# A nanobody against an actinomycete glyoxalase superfamily protein

The target is a glyoxalase/bleomycin resistance protein/dioxygenase superfamily protein from Actinomycetes.

Target sequence: MSGLEVLGVCHLGLAVPDIAEFRRSWGPLLGVGDWFEADITQPAGAVTLFGEPTGEATSRVAFGRFGDTALELVEPRTGETRTSRWLAAHGPGIHHVCVWVPSVPDALAALPPGAQVSYAPTSLCTATPPGPGDFWAYVEVAGARVPWCVELMDVRAVDTVRARFGDHLRYPS

Starting nanobody: EVQLVESGGGLVQTGDSLRLSCAASGSISSDPITAWFRQAPGKQRELVARVRDDGSTYYADFAKVRFTISRDTAKQTVYLQMSSLRPEDTAVYYCAVLEDWDLYWGQGTQVTVSS

This is the structural model for those sequences.
Amino acid sequence: MSGLEVLGVCHLGLAVPDIAEFRRSWGPLLGVGDWFEADITQPAGAVTLFGEPTGEATSRVAFGRFGDTALELVEPRTGETRTSRWLAAHGPGIHHVCVWVPSVPDALAALPPGAQVSYAPTSLCTATPPGPGDFWAYVEVAGARVPWCVELMDVRAVDTVRARFGDHLRYPS
Amino acid sequence: EVQLVESGGGLVQTGDSLRLSCAASGSISSDPITAWFRQAPGKQRELVARVRDDGSTYYADFAKVRFTISRDTAKQTVYLQMSSLRPEDTAVYYCAVLEDWDLYWGQGTQVTVSS
Repeated sequence: MSGLEVLGVCHLGLAVPDIAEFRRSWGPLLGVGDWFEADITQPAGAVTLFGEPTGEATSRVAFGRFGDTALELVEPRTGETRTSRWLAAHGPGIHHVCVWVPSVPDALAALPPGAQVSYAPTSLCTATPPGPGDFWAYVEVAGARVPWCVELMDVRAVDTVRARFGDHLRYPS
Repeated sequence: EVQLVESGGGLVQTGDSLRLSCAASGSISSDPITAWFRQAPGKQRELVARVRDDGSTYYADFAKVRFTISRDTAKQTVYLQMSSLRPEDTAVYYCAVLEDWDLYWGQGTQVTVSS
């Protein structure tokens, strides 16, 4: 058995060039009106992109309830992230699905051949113990024709994530 | 380090009101989020409500009508006012403070709602 143990879907992630434009255009059609927005700053060296440490990066994110799941909009601002690289290569669209797993470090250690970590906290790619914010990682299938990622979220951080995001994300039953 | 002390729990009857208090002490260095969680026997812990440093609030669906979170910054205290209590509100209620990605938990206070 070599697949992920998926405990539930957390959200669907879109790469967008402009959160405000998406909210004005698609928001009303989708019935999403109660958005939670935040700025994200990624310190230099805190994250790896395909195994290489990155510089400082900033993004704006927005979360909203979307049927029985959540929708995340990611608007890259400065620096390089997996999302900014993806947006530059493919244009706006569905960038990732985020799923809960029992343990991100264990899931990464058990990845089958052909799967790779594309974006993750640096601690998950070294011998350094993960910090309290290091509960996520992106994985993808190398060379796959569908150019999206799976974001992994560690269920052991569920209370921390709920405290920040509340019902703007979905949590395992 | 943040220390949290909950109080105000107890045994009440269906329809009663109860106010829980969470007193914080220690140093808080960033935009903290103060939250109430609850855990009924055999169930997952769930968010009830939280308040940010700027006073903005968020409630789980089950809490929106019957519960109110508020804060008294002078006392470093956050309150959960619960009204129209039902047996399904029976749980241990925990105060938590999120500072960056670190959660600090209180010891919990039991609320029991009888028929």

The site centers on a target helix carrying D159, T160 and R162 to F165. Around it lie strand residues F36 and R65 and loops containing P132, G133, F135 and G166 to H168. Numbering is sequential along each chain, without an antibody scheme, and every mutation is in the binder. All structures and binding effects here are computed, not measured.

## CDR3 and CDR2 around the helix

Variant 1. E99, in CDR3, has no steady contact with the target. After E99->D, how well does the nanobody bind?

Prediction: Probably better than before, making this the best design so far. D99 makes no lasting contact either, so the contacts do not explain the gain.

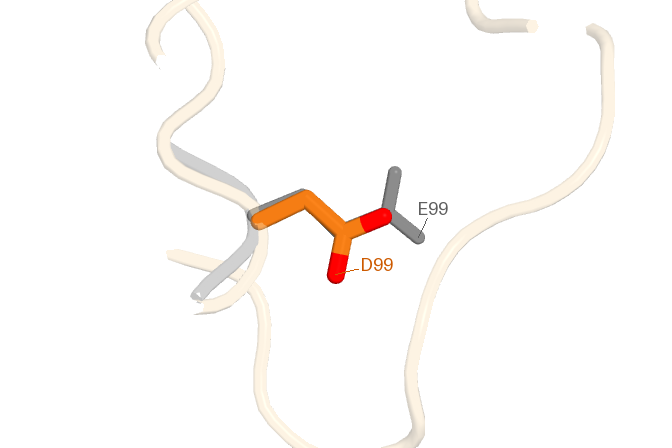
E99->D, with the old side chain gray and the new one orange; target residues, blue in other close-ups, are too distant to draw. These views use one predicted model apiece and draw its polar contacts as dashes; the text counts only contacts that most of the models share.

Variant 2. R50, in CDR2, hydrogen-bonds to the backbone of target A163 and R164, while CDR3's D102 rests against target P132. Would the nanobody bind better or worse after R50->W + D102->E?

Prediction: Far worse, apparently, so neither mutation is kept. W50 lies against target F36 without the backbone bonds, and binder D100 loses a hydrogen bond to target R164. E102 still meets P132, which makes the loss of arginine the likelier cause.

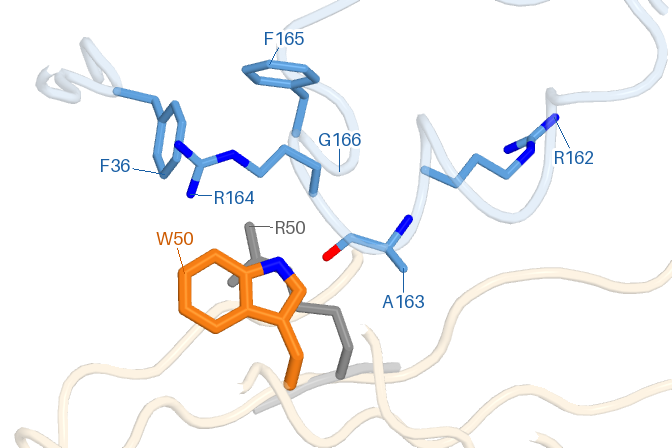
R50->W beside target F36 and R162 to G166.

Variant 3. In CDR2, R52 touches target F36 and sits near the like-charged R164. Y58 lies against target G166 and D167, bonding to the latter's backbone. Would R52->S + Y58->Q make the binder better?

Prediction: Probably, yes, and both join D99 in the best design so far. S52 only grazes F36, while Q58 meets target F36 and H168. Binder R50 gains contact with target F36 and F165, and binder L47 with G166, although the bond from D100 to R164 is lost. Less repulsion or crowding may let this face settle closer, but neither mutation can be credited alone.

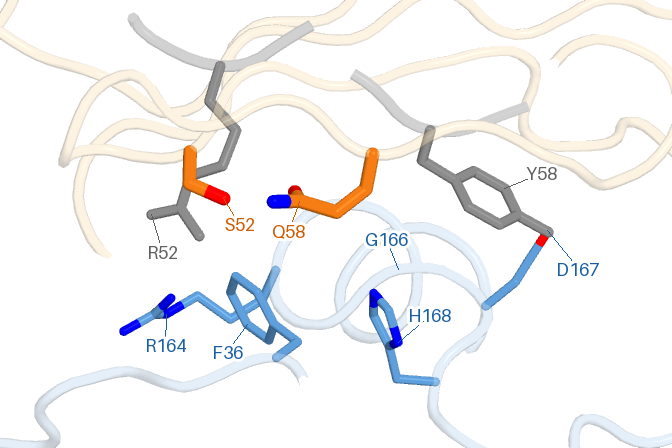
R52->S + Y58->Q near target F36, R164 and G166 to H168.

Variant 4. Besides making its backbone bonds, R50 now touches target F36, A163, F165 and G166. Q58 contacts target F36 and H168. Is binding worse or better with R50->Y + Q58->M?

Prediction: Much worse, and the pair is dropped. No reliable bound arrangement emerges, so the new contacts are unknown. Tyrosine plausibly cannot reproduce arginine's hydrogen bonds, though methionine may share the blame.

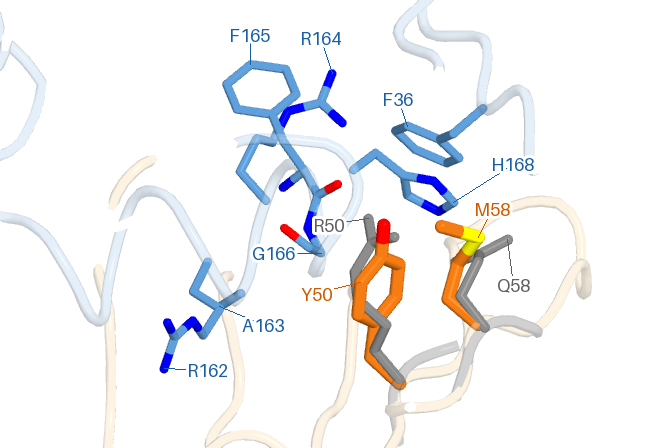
R50->Y + Q58->M laid onto the earlier design's pose, near target F36, R162 to G166 and H168.

## Nonpolar side chains along the helix, and their neighbors

Variant 5. L103, in CDR3, leans on target D159. Is L103->S likely to hurt the interaction?

Prediction: Yes, it likely hurts badly, so leucine stays. The complex cannot be modelled with confidence. Small, polar serine may leave a gap against the helix or give CDR3 less support.

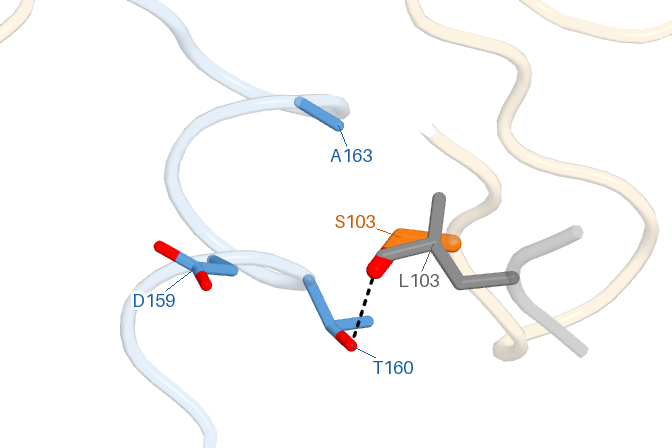
L103->S beside target D159, T160 and A163.

Variant 6. I33, in CDR1, touches target R164, and R50 bonds to the backbone of that residue and A163. Will the target be bound less tightly after I33->L + R50->Y?

Prediction: Yes, far less tightly, and both are discarded. There is no trustworthy pose to inspect. Tyrosine at 50 is again a suspect, which leaves the effect of the milder leucine swap unknown.

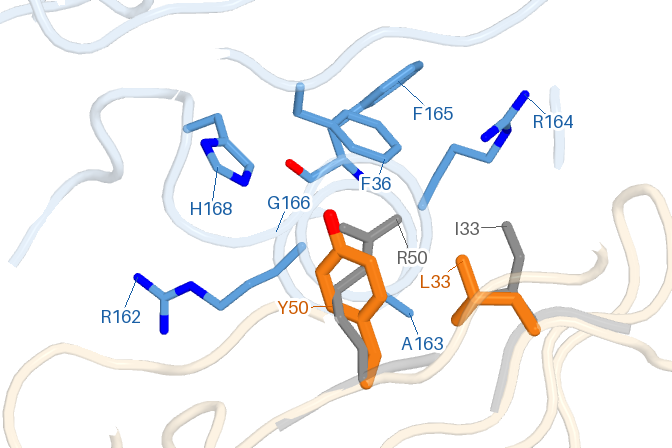
I33->L + R50->Y laid onto the earlier design's pose, near target F36 and R162 to G166.

Variant 7. In CDR3, L98 covers target A163 and R164. W101 sits between the target's loop (P132, G133, F135) and helix (T160, R164, F165). After L98->Y + W101->N, how well does the nanobody bind?

Prediction: Probably much less well, so the best design so far stands. Y98 touches T160 and hydrogen-bonds to R164, but N101 only brushes P132, G133 and R164. Binder Q58 gains hydrogen bonds, while binder D61 loses its salt bridge to target R65. The new polar contacts apparently cannot make up for losing the broad tryptophan ring.

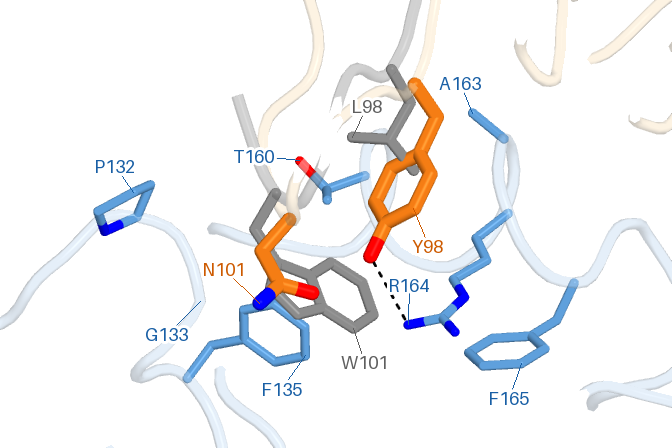
L98->Y + W101->N among target P132, G133, F135, T160 and A163 to F165.

Variant 8. R50 bonds to the target helix's backbone, and W101 spans the gap from that helix to target F135. Would the nanobody bind better or worse after R50->V + W101->Y?

Prediction: Far worse, apparently, and neither is carried forward. The binder's placement is uncertain. Valine's side chain cannot donate hydrogen bonds and tyrosine offers a smaller ring, so either could be responsible.

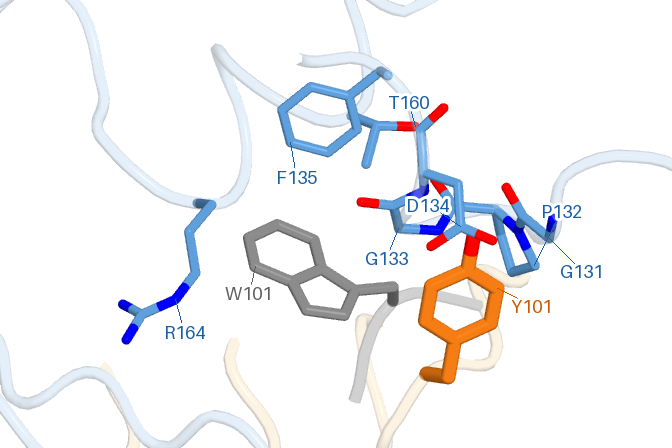
W101->Y laid onto the earlier design's pose, near target G131 to F135, T160 and R164.

Variant 9. I33 and L98 both rest on target R164, and L98 also reaches A163. Would I33->S + L98->Q make the binder better?

Prediction: Probably not; it looks much worse and is set aside. No dependable complex is modelled. Alanine and the carbon stem of arginine offer a nonpolar surface, which these polar replacements probably cover poorly.

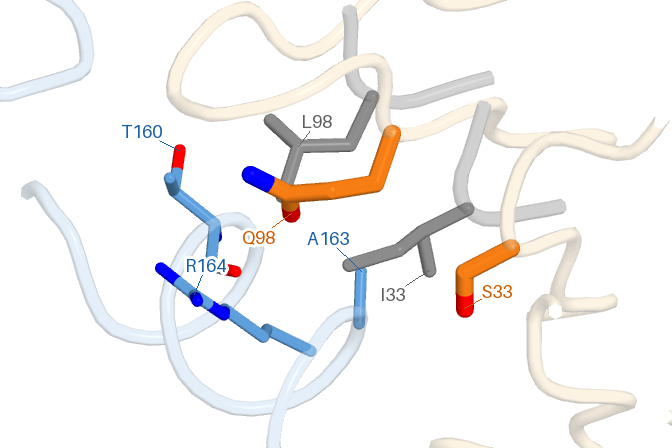
I33->S + L98->Q beside target T160, A163 and R164.

## The target's P132 loop and F36

Variant 10. In the best design so far, D102 only skims target P132. Is binding worse or better with D102->Y?

Prediction: Far worse, so tyrosine is not kept. Y102 does settle against P132, but binder R50 loses contact with target G166, and binder L98 with target A163. The bulky ring may nudge the binder out of position, or the lost negative charge may matter.

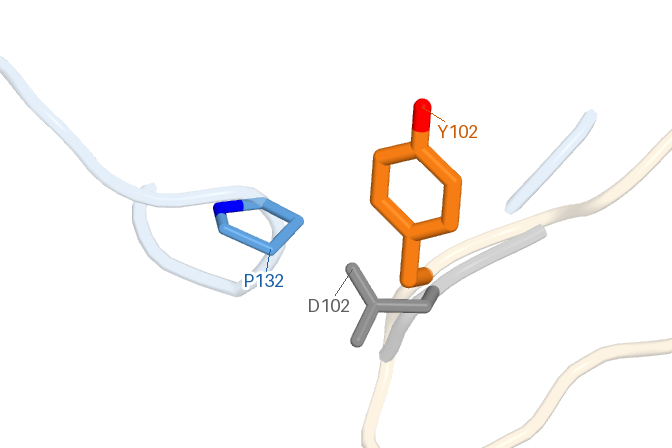
D102->Y beside target P132.

Variant 11. L98 contacts target A163 and R164, while W101 reaches both the helix and the P132 loop. Is L98->T + W101->F likely to hurt the interaction?

Prediction: Yes, likely by a lot, and the original residues stay. T98 retains only A163. F101 keeps target G133, F135 and R164 but misses P132, T160 and F165. As in variant 7, binder Q58 gains hydrogen bonds and D61 loses its salt bridge. The smaller side chains seem to underfill this region.

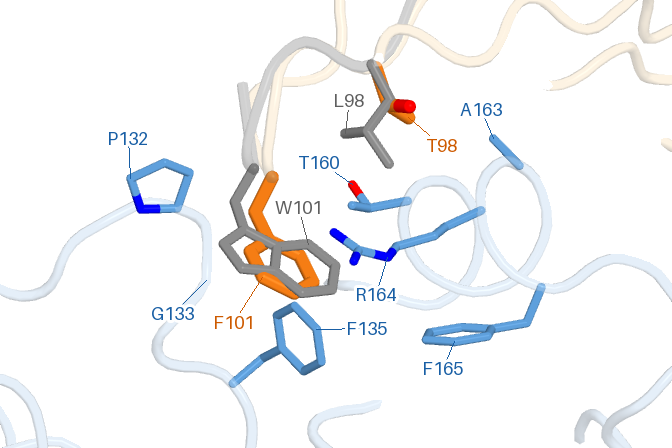
L98->T + W101->F among target P132, G133, F135, T160 and A163 to F165.

Variant 12. S52 hardly reaches target F36, and D102 makes only glancing contact with target P132. Will the target be bound less tightly after S52->L + D102->E?

Prediction: No, more tightly, and both enter the best design so far. L52 presses against F36, E102 against P132, and binder Q44 gains packing with target S173. Leucine plausibly covers the aromatic ring without restoring a positive charge, while glutamate adds reach and stays acidic. Their contributions are not separated.

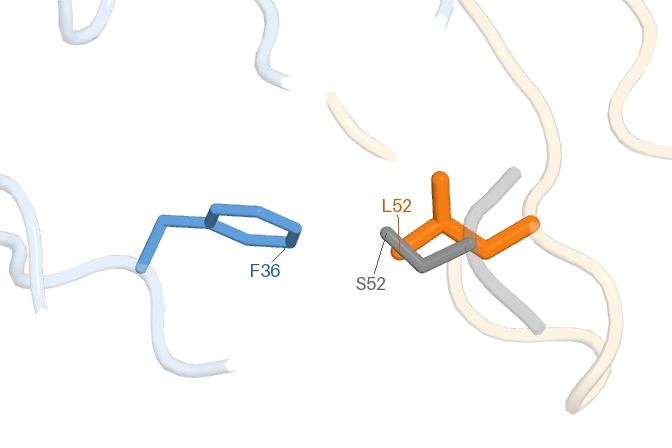
S52->L beside target F36.

## The helix backbone and the CDR3 contacts

Variant 13. R50 now bonds to the backbone of target F165 as well as A163 and R164. W101 still lies between helix and loop. After R50->H + W101->I, how well does the nanobody bind?

Prediction: Probably far less well, and the pair is rejected. The binder adopts a different pose, with H50 at target D159 and T160, hydrogen-bonding to the latter, and I101 against target I40 and F165. This suggests that one or both original residues help set the orientation.

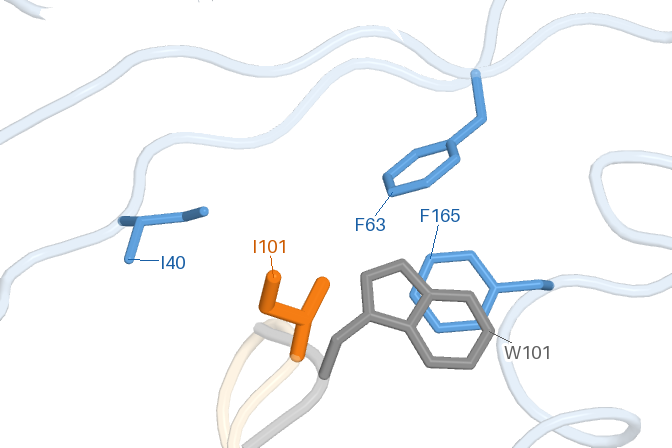
W101->I with the old binder laid onto the new pose, near target I40, F63 and F165.

Variant 14. R50 holds the target helix's backbone, and E102 touches target P132. Would the nanobody bind better or worse after R50->N + E102->G?

Prediction: Much worse, apparently, so neither is adopted. No convincing pose is found. Asparagine is probably too short to stand in for arginine, while glycine removes a contacting side chain and may loosen CDR3.

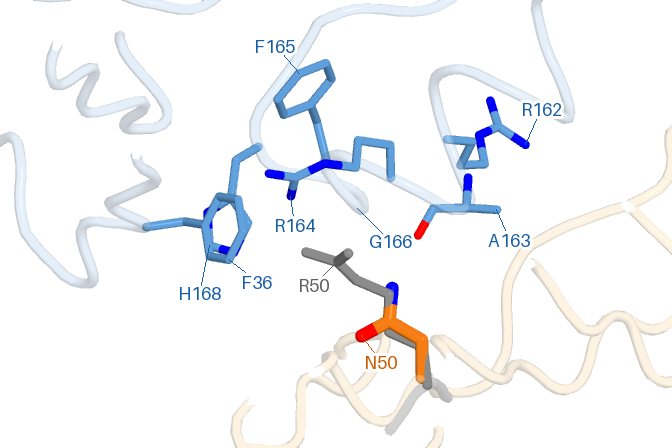
R50->N laid onto the earlier design's pose, near target F36 and R162 to G166.

Variant 15. R50 and L98 both meet target A163 and R164, the first through hydrogen bonds and the second through packing. Would R50->K + L98->Y make the binder better?

Prediction: Probably not; it looks far worse, and the best design so far is unchanged. The modelled complex is too uncertain to show contacts. Tyrosine may fit the helix poorly, or lysine may be an inadequate substitute.

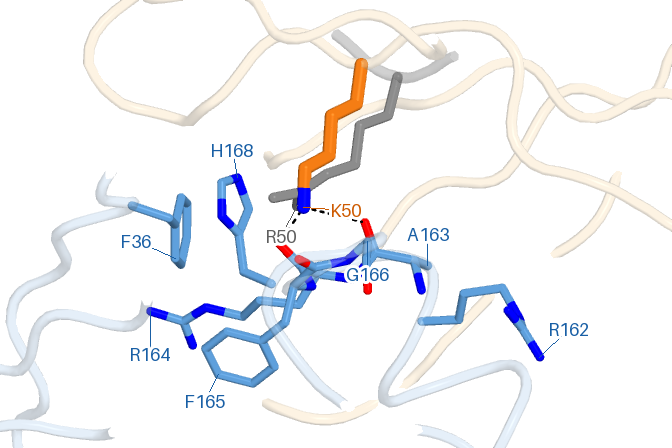
R50->K near target F36, R162 to G166 and H168.

Variant 16. Alongside its backbone bonds, R50 lies against target F36, F165 and G166. Is binding worse or better with R50->K alone?

Prediction: Far worse, so arginine remains. K50 still bonds to the backbone of target A163 and R164 and touches A163, but loses the F165 bond and the packing on F36, F165 and G166. Binder R45 also loses a backbone hydrogen bond to target R162. Positive charge seems insufficient: arginine's flat guanidinium group can pack and donate several hydrogen bonds at once, which none of the tested replacements fully matches.

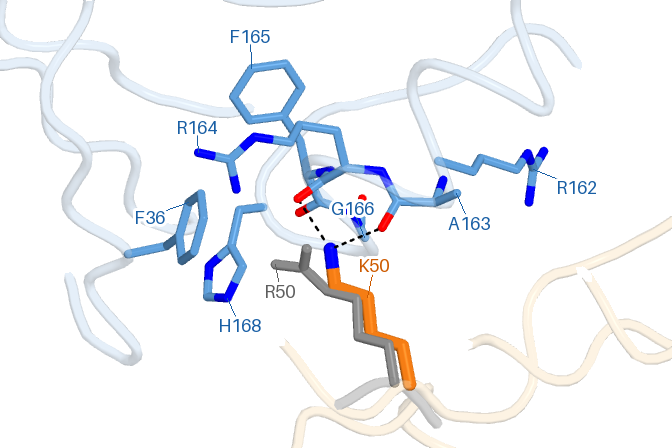
R50->K beside target F36, R162 to G166 and H168.

## What the target wants from a binder

The best design overall is variant 12, predicted to bind far better than the starting nanobody. Relative to that start, it carries R52->L + Y58->Q + E99->D + D102->E.

Final nanobody: EVQLVESGGGLVQTGDSLRLSCAASGSISSDPITAWFRQAPGKQRELVARVLDDGSTQYADFAKVRFTISRDTAKQTVYLQMSSLRPEDTAVYYCAVLDDWELYWGQGTQVTVSS

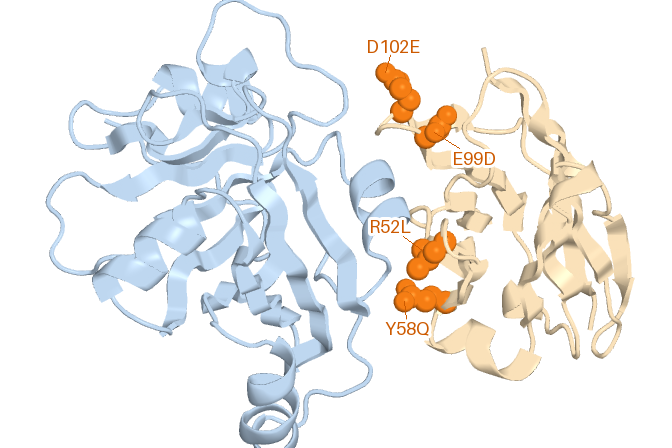
The whole final complex, with the target pale blue, the binder pale orange and side chains that differ from the start as orange spheres.

The predictions favor a binder that holds the target helix with arginine at 50, bonded to its backbone, and tryptophan at 101, filling the space toward the P132 loop. They also favor nonpolar I33, L98 and L103 along the helix. Single mutations support R50 and L103, whereas the case for I33, L98 and W101 rests on pairs. Framework salt bridges, from binder R45 to target D159 and binder D61 to target R65, are present in the final model but untested by mutation.

At the edges, the favored combination is leucine at 52 and glutamine at 58 against target F36, glutamate at 102 against target P132, and aspartate at 99 for reasons the contacts do not reveal. The predictions argue against replacing R50, even with lysine, against shrinking the nonpolar side chains on the helix or making them polar, and against tyrosine at 102.